The DUF4878 domain-containing protein from Methanofollis fontis poses a mixed chemical problem. The site combines helices, a strand and the end of the chain, with greasy side chains lying among polar and charged ones. A binder has to cover the first kind while finding partners for the second.

Target sequence: MNEDAIWDLLSADAQSKESKDSIYNTIYGIYSQGTKPYDYEITNIDETGAKAIVYVSIKSKVQGYKITSDLEVPFVFEDETWKIDDFVVLI

Starting nanobody: QVQLQESGGGLVQAGGSLRLSCAASGNLKRVYRRGWYRQAPGKEREFVAGIRRSGTREYADSVKGRFTISRDNAKNTVYLQMNSLKPEDTAVYYCAVRLFDRELGRFIDEYWGQGTQVTVSS

Structure prediction before any mutation:
């Protein structure tokens, strides 16, 4: 996954709080510890106008045990597509 | 640089409930995850539940649906609500925090509480 592709998924507001280098270093640093996602489920979508919250349950393997992570991912509609409105929720 | 104060352990009958608390103080700026681990006699310490700075909650499969992690940011405290307790939940429960440094791009220090005993009788 390249850092330009991740960057382009972020809203303008989310981008204003980050840099491409910071995003790459953070993702690499977290996932280099061997967390391996293997399944996900969208459990709910709460959409109102140009905003949405997508509720995602992610199953991962971490060094001999399994965890489930429950995320609330905010989206905003801008530039004719849906963008992630907060990078921090992904880490 | 982080101090953790656990409370809420005890003895409870199978099927019962307990609520653990962990108050944190010190420098919490780089906290990535706050959570709970447990260790039963003769077994390895295992992850139970955690909450990331973002609010993302994580659970070991063995407790998902029975345990709920939550937090009160004003009190710098995380809670573990443990419902439908089973004898196999008997263990010392440890509060822990894990720090991540975004400038260095790596996990750094990890701090642990002293542990609190939870005993579930049949």
């Amino acid at each position: 996954m390249n850092e330009d592709a991740i960057w382009d998924l972020l809203s303008a507001d989310a981008q204003s709080k980050e840099s491409k280098d910071s995003i790459y270093n953070t993702i690499y640093g977290i996932y280099s510890q061997g967390t391996k996602p293997y399944d996900y489920e969208i459990t709910n979508i709460d959409e109102t106008g140009a905003k949405a919250i997508v509720y995602v349950s992610i199953k991962s393997k971490v060094q001999g045990y399994k965890i489930t992570s429950d995320l609330e991912v905010p989206f905003v509609f801008e530039d004719e597509t849906w963008k992630i409105d907060d990078f921090v929720v992904l880490i | 640089q982080v101090q953790l104060q656990e409370s809420g352990g005890g003895l409870v009958q199978a099927g019962g409930s307990l609520r653990l608390s962990c108050a944190a103080s010190g420098n919490l700026k780089r906290v990535y995850r706050r959570g709970w681990y447990r260790q039963a006699p003769g077994k390895e310490r295992e992850f139970v539940a955690g909450i990331r700075r973002s609010g993302t909650r994580e659970y070991a499969d063995s407790v998902k649906g029975r345990f709920t992690i939550s937090r009160d940011n004003a009190k710098n405290t995380v809670y573990l609500q443990m419902n439908s307790l089973k004898p196999e939940d008997t263990a010392v429960y440890y509060c822990a925090v894990r720090l991540f440094d975004r400038e260095l791009g790596r996990f750094i220090d990890e701090y642990w509480g002293q542990g609190t005993q939870v005993t579930v009788s049949s």

All structures and outcomes here are computed rather than measured, with each swap's effect inferred from a model of the complex. Residues are numbered sequentially along each chain, not by an antibody scheme. Every swap is in the binder, and each variant is made from and compared with the current lead, initially the starting nanobody.

## Variant 1: R34M

R34, in CDR1, has no steady contact with the target. Does R34M enhance binding?

Prediction: No, binding is about the same, and the lead stands. Methionine finds no lasting partner either, so losing this charge probably matters little to the interface.

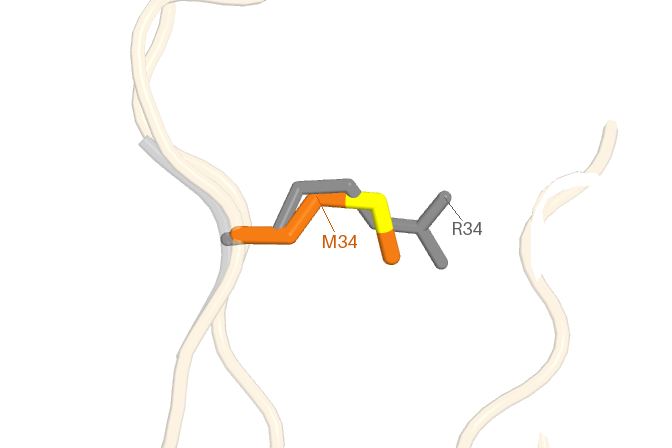
R34M has no target residue close enough to draw; in the close-ups, old side chains are gray, new ones orange and target residues blue. Throughout, dashed lines are the polar contacts of just the one model drawn; the discussion ignores those that don't recur across predictions.

## Variant 2: T56Y

T56, in CDR2, rests against target L71 on the strand. Would a T56Y variant bind better or worse than the current lead?

Prediction: Much worse. The model gives no reliable pose, so new contacts cannot be read. A large ring may not fit where the compact threonine sits.

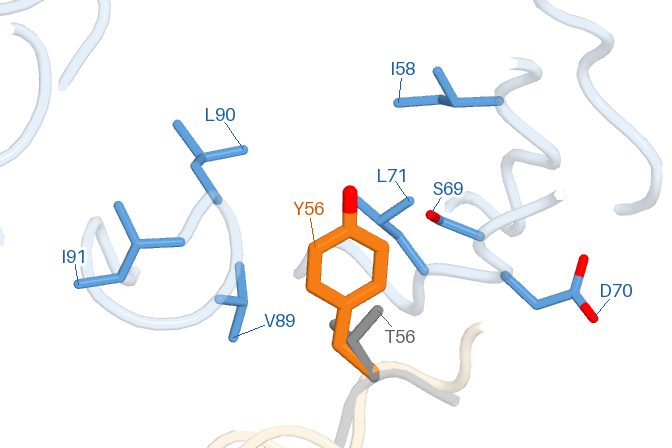
T56Y is shown with target S69, D70, L71, V89, L90 and I91.

## Variant 3: F107D

F107, in CDR3, lies against I30 and Q33 on a target helix. Does F107D hurt binding?

Prediction: Yes, badly. The complex has no trustworthy pose. A short, charged aspartate is probably a poor cover for the isoleucine.

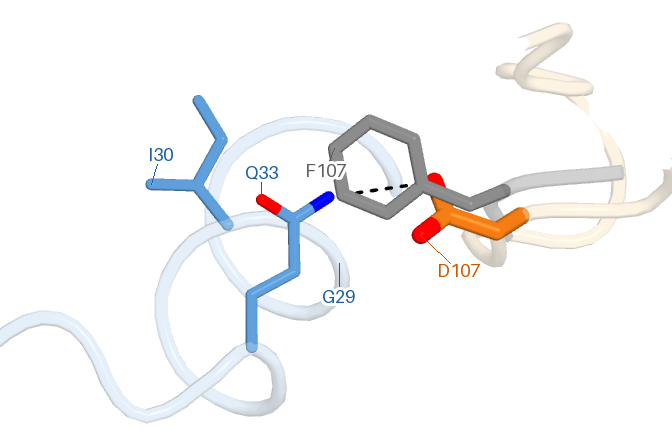
F107D is shown with target G29, I30 and Q33.

## Variant 4: S54F

S54, in CDR2, touches target V88. Is S54F tolerated without loss of affinity?

Prediction: Yes, and affinity even improves. F54 meets both V88 and the target's last residue, I91, although binder Y32 loses its contact with I91. The ring likely buries more of this greasy patch than serine can. S54F joins the lead.

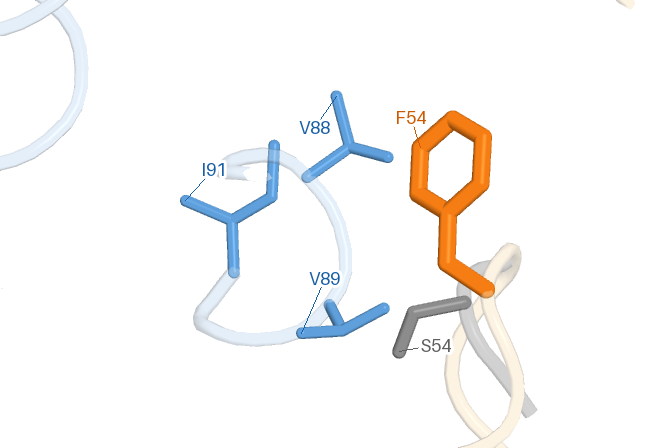
S54F is shown with target V88, V89 and I91.

## Variant 5: R102T

R102, in CDR3, forms a salt bridge with target E18, hydrogen-bonds to S22 and T26, and touches I91. Does R102T impair binding?

Prediction: Yes, severely. Threonine only grazes target N25 and T26. It apparently lacks the reach and charge to replace arginine, and a hydrogen bond gained between binder D61 and target T68 does not compensate.

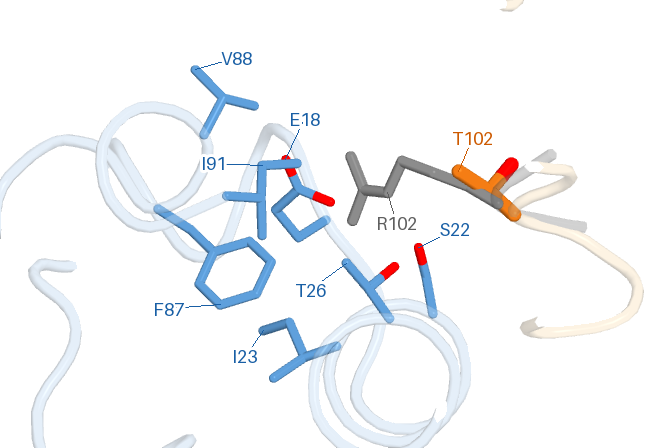
R102T is shown with target E18, S22, T26 and I91.

## Variant 6: F107S

F107 still covers target I30 and Q33. What is the verdict on F107S: tighter, looser or the same binding?

Prediction: Far looser. Serine holds no steady contact, and binder R102 loses its hydrogen bond to target S22. Since a neutral replacement fares badly just as aspartate does, the missing ring is the likely common cause.

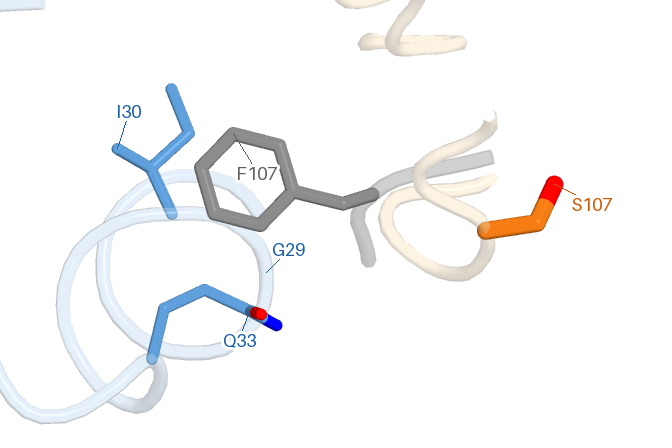
F107S is shown with target G29, I30 and Q33.

## Variant 7: R102S

R102 links the binder to target E18, S22, T26 and I91. Does R102S enhance binding?

Prediction: No, it greatly reduces binding. Serine makes no lasting contact, and in the binder's framework, R45 and E46 take over from F47 at target Y65. As with threonine, a short hydroxyl side chain seems unable to span the gap.

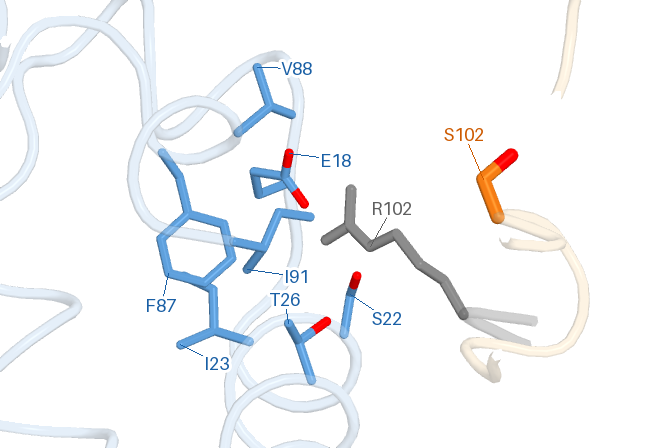
R102S is shown with target E18, S22, T26 and I91.

## Variant 8: F100K

F100, in CDR3, lies across T26, G29 and I30 of the target helix. Is F100K a better or worse candidate to order than the current lead?

Prediction: Worse, with a steep drop in binding. No dependable pose emerges. Glycine at target position 29 leaves a flat spot that plausibly suits a ring better than a flexible, charged lysine.

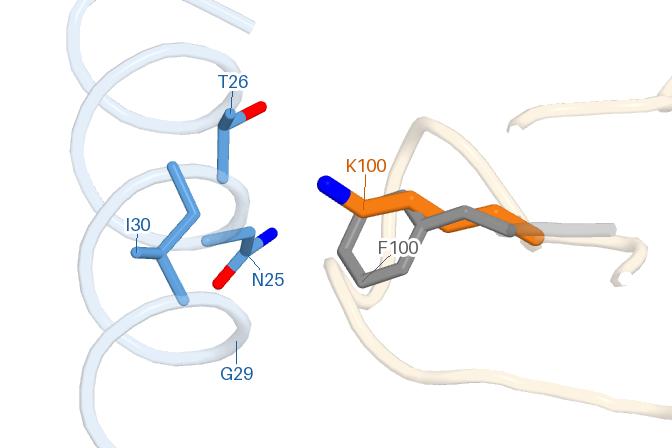
F100K is shown with target N25, T26, G29 and I30.

## Variant 9: R98K

R98, in CDR3, only brushes target Q33. Does R98K hurt binding?

Prediction: No, binding is essentially unchanged, and the lead keeps R98. Lysine preserves the charge but has no steady target contact, suggesting that the glancing touch contributes little.

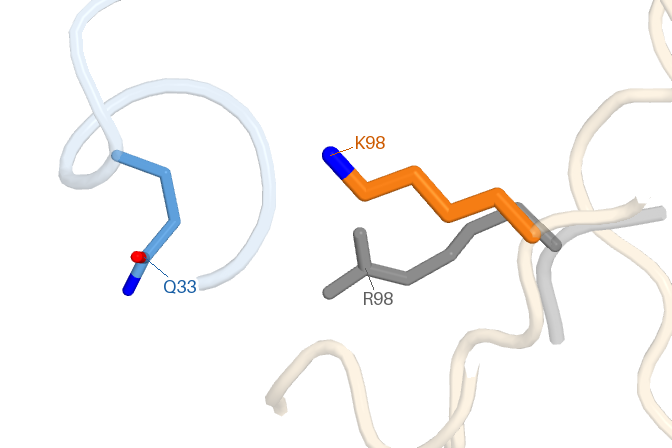
R98K is shown with target Q33.

## Variant 10: F100G

F100 spans target T26, G29 and I30. Can F100G be made without losing affinity?

Prediction: No, much affinity is lost. Again the model cannot place the binder with confidence. Glycine removes the side chain without adding charge, which points to lost packing, perhaps along with a floppier loop.

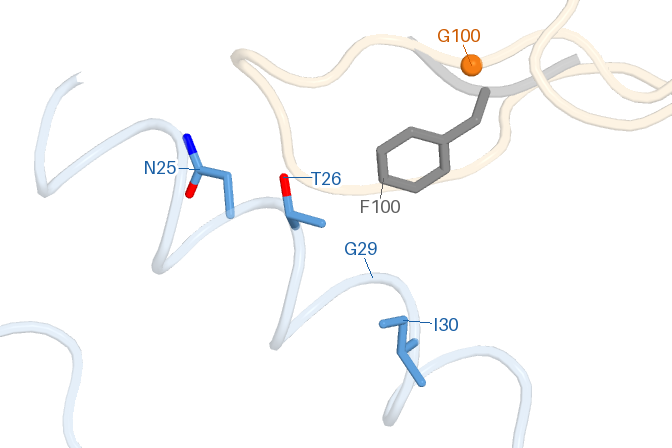
F100G is shown with target N25, T26, G29 and I30.

## Variant 11: E58D

E58, in CDR2, touches and hydrogen-bonds to S69 on the target strand. Does E58D impair binding?

Prediction: No, it improves binding. D58 keeps the hydrogen bond and touches target I67. Binder R52 and D61 gain hydrogen bonds to target S69 and T68 respectively, while binder Y32 replaces F54 against target I91. The shorter acid may let CDR2 settle more snugly along the strand. The lead now carries S54F and E58D.

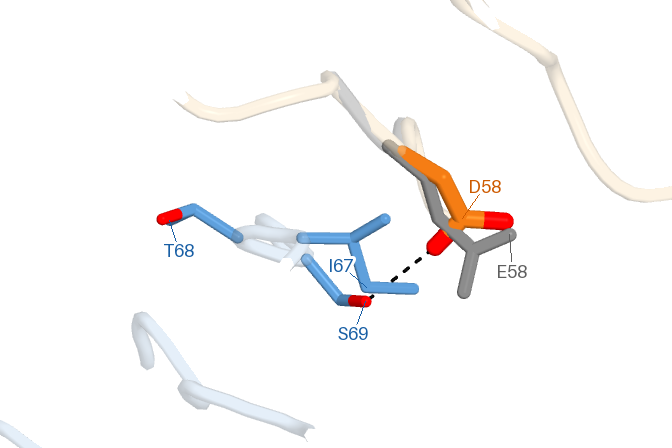
E58D is shown with target I67, T68 and S69.

## Variant 12: T56I

In this lead, T56 touches target L71 and hydrogen-bonds to the backbone of V89. Does T56I make binding tighter, looser or the same?

Prediction: About the same, so T56 stays. Isoleucine nestles against target L71, V89, L90 and I91 but gives up the hydrogen bond, and binder R52 loses its bond to target S69. Extra greasy contact seems to balance the polar losses.

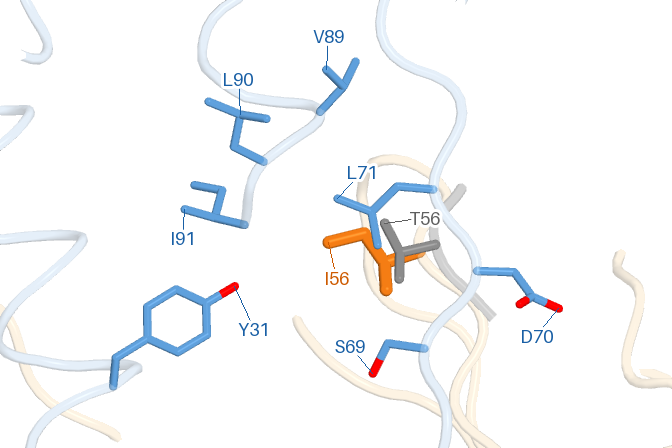
T56I is shown with target L71, V89, L90 and I91.

## Variant 13: T56H

T56 retains its contacts with target L71 and the V89 backbone. Does T56H enhance binding?

Prediction: No, it reduces binding sharply. Histidine touches target L71, E72 and V89 and keeps the backbone hydrogen bond, so the contacts do not explain the drop. Together with tyrosine and isoleucine, it suggests that this spot accepts branched side chains more readily than rings.

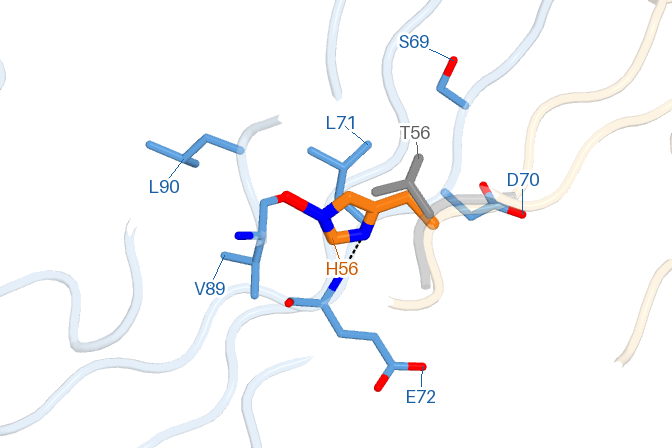
T56H is shown with target L71, E72, V89 and L90.

## Variant 14: F100T

F100 remains against target T26, G29 and I30. Would F100T bind better or worse than the current lead?

Prediction: Far worse. Threonine has no stable contact with the target. New contacts elsewhere, including a backbone hydrogen bond from binder E103 to target N25, do not make up for it. Lysine, glycine and threonine all lack the broad, flat face that this helix appears to need.

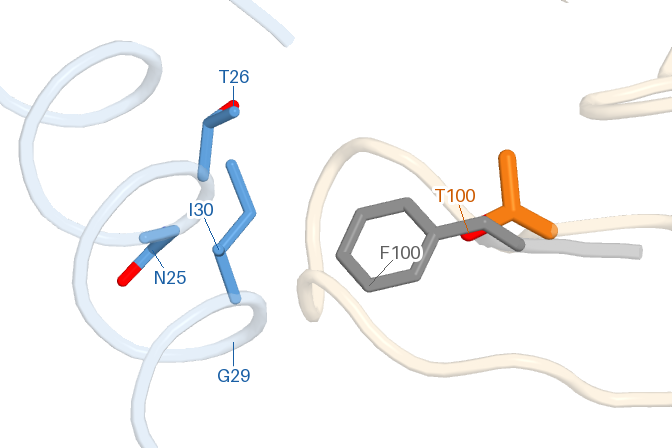
F100T is shown with target N25, T26, G29 and I30.

## Variant 15: R52K

R52, in CDR2, hydrogen-bonds to target Y31 and S69. Does R52K hurt binding?

Prediction: Yes, it does. Lysine loses both bonds and instead leans on target I91, whose backbone gains a hydrogen bond from binder Y32. Charge alone seems insufficient, as arginine's forked tip can bridge two partners more easily.

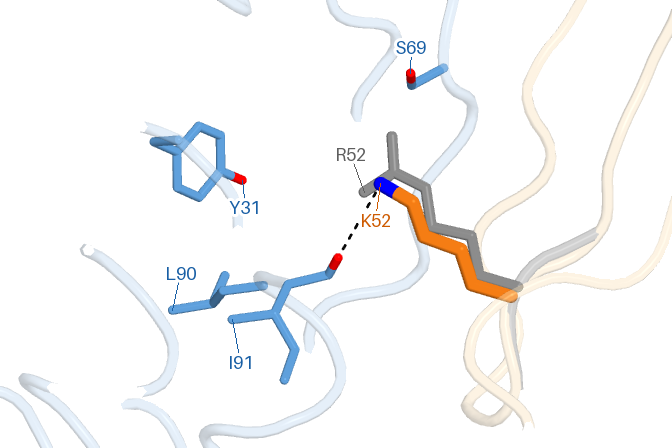
R52K is shown with target Y31, S69, L90 and I91.

## Variant 16: F54Y

F54 now rests on target V88. Is F54Y tolerated without loss of affinity?

Prediction: Yes, with affinity about unchanged, and the lead keeps F54. Tyrosine touches target V88 and I91. The shared ring probably does the work, with the hydroxyl adding little.

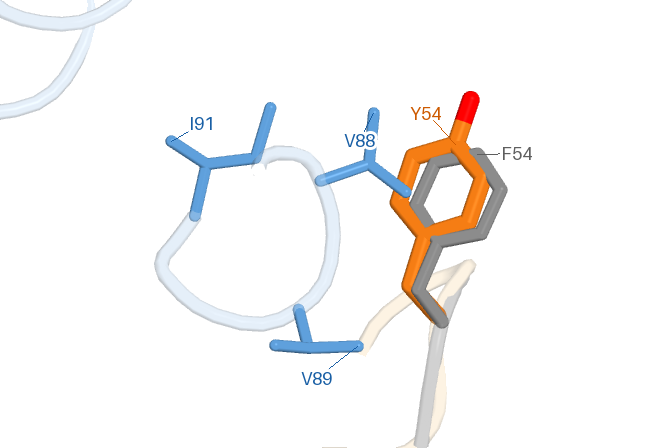
F54Y is shown with target V88, V89 and I91.

## Variant 17: Y32M

Y32, in CDR1, contacts both I30 and I91 of the target. Does Y32M impair binding?

Prediction: Yes, binding is impaired. Methionine keeps only I91. Binder R33, R52 and F54 gain contacts near the target's chain end, but R52 loses target S69, F100 loses G29 and R102 loses T26. The rigid tyrosine may help seat the neighbouring loops.

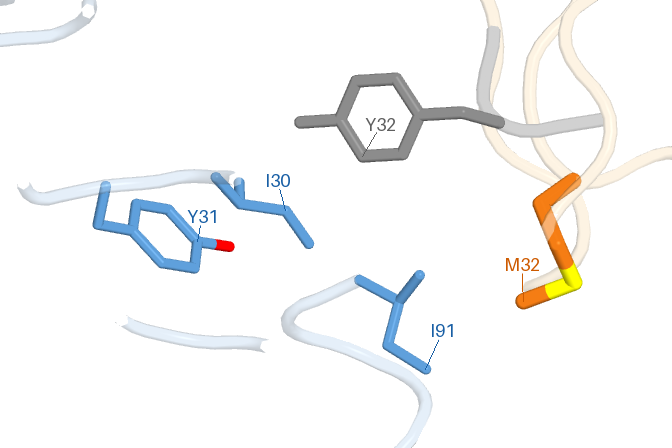
Y32M is shown with target I30, Y31 and I91.

## Variant 18: Y59H

Y59, in CDR2, forms a backbone-to-backbone hydrogen bond with target T68. What is the verdict on Y59H: tighter, looser or the same binding?

Prediction: Tighter. The backbone bond persists, while binder D61 gains contact with target I67 and a hydrogen bond to the T68 backbone. The benefit looks indirect, with the smaller ring perhaps letting the adjoining framework approach the strand. Y59H joins the lead.

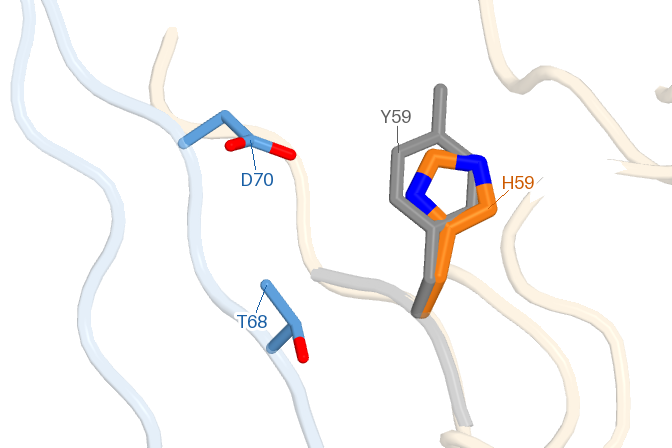
Y59H is shown with target T68 and D70.

## Variant 19: R102F

R102 now holds a salt bridge with target E18 and a hydrogen bond to T26. Does R102F enhance binding?

Prediction: No, it reduces binding. Phenylalanine lies against T26 but makes neither polar link. Binder F100 loses its own contact with T26, while F54 regains target I91. The drop is milder than those seen with serine or threonine, so bulk may recover part of what arginine provides.

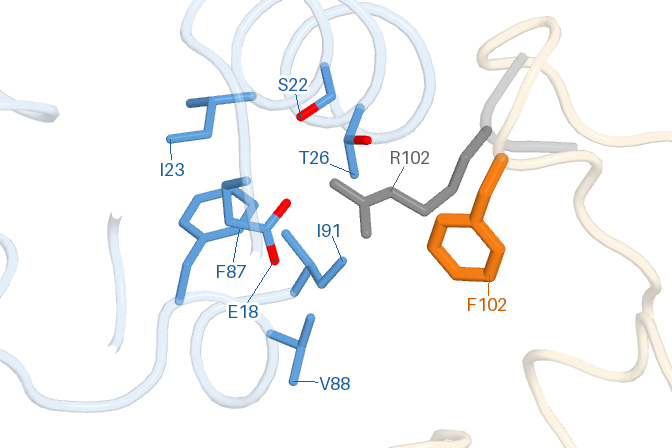
R102F is shown with target E18, S22, T26 and I91.

## The resulting design

The best design overall carries S54F, E58D and Y59H. It is predicted to bind far better than the starting nanobody, and its interface is modelled with confidence.

Final sequence: QVQLQESGGGLVQAGGSLRLSCAASGNLKRVYRRGWYRQAPGKEREFVAGIRRFGTRDHADSVKGRFTISRDNAKNTVYLQMNSLKPEDTAVYYCAVRLFDRELGRFIDEYWGQGTQVTVSS

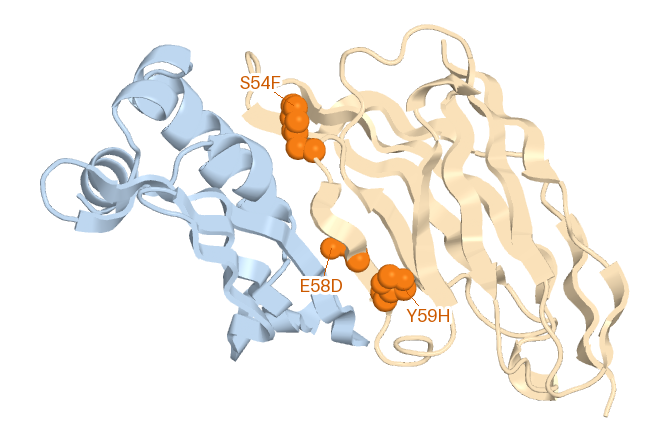
The final complex shows the target in pale blue and the binder in pale orange, with the side chains changed by S54F, E58D and Y59H as orange spheres.

## What this target wants

On the helical side, the predictions favor aromatic cover around target I30, supplied by binder F100, F107 and Y32. They also favor the long, positive R102, which reaches target E18 and T26. Near the target's chain end, they favor phenylalanine or tyrosine at binder position 54 and threonine or isoleucine at 56.

Along the target strand, the modelled interface rests on backbone hydrogen bonds from binder R57, H59 and D61. Binder R52 and the short acid D58 are preferred beside target S69, as is histidine over tyrosine at binder position 59. Binder F47 covers target Y65 and I67, and binder K64 pairs with target D70, though neither is tested by a swap. Binder positions 34 and 98 appear indifferent to the single swap tried at each.

The predictions argue most strongly against small or charged replacements for binder F100 and F107, short side chains at 102 and rings at 56. Lysine at 52, methionine at 32 and phenylalanine at 102 carry smaller but clear predicted costs.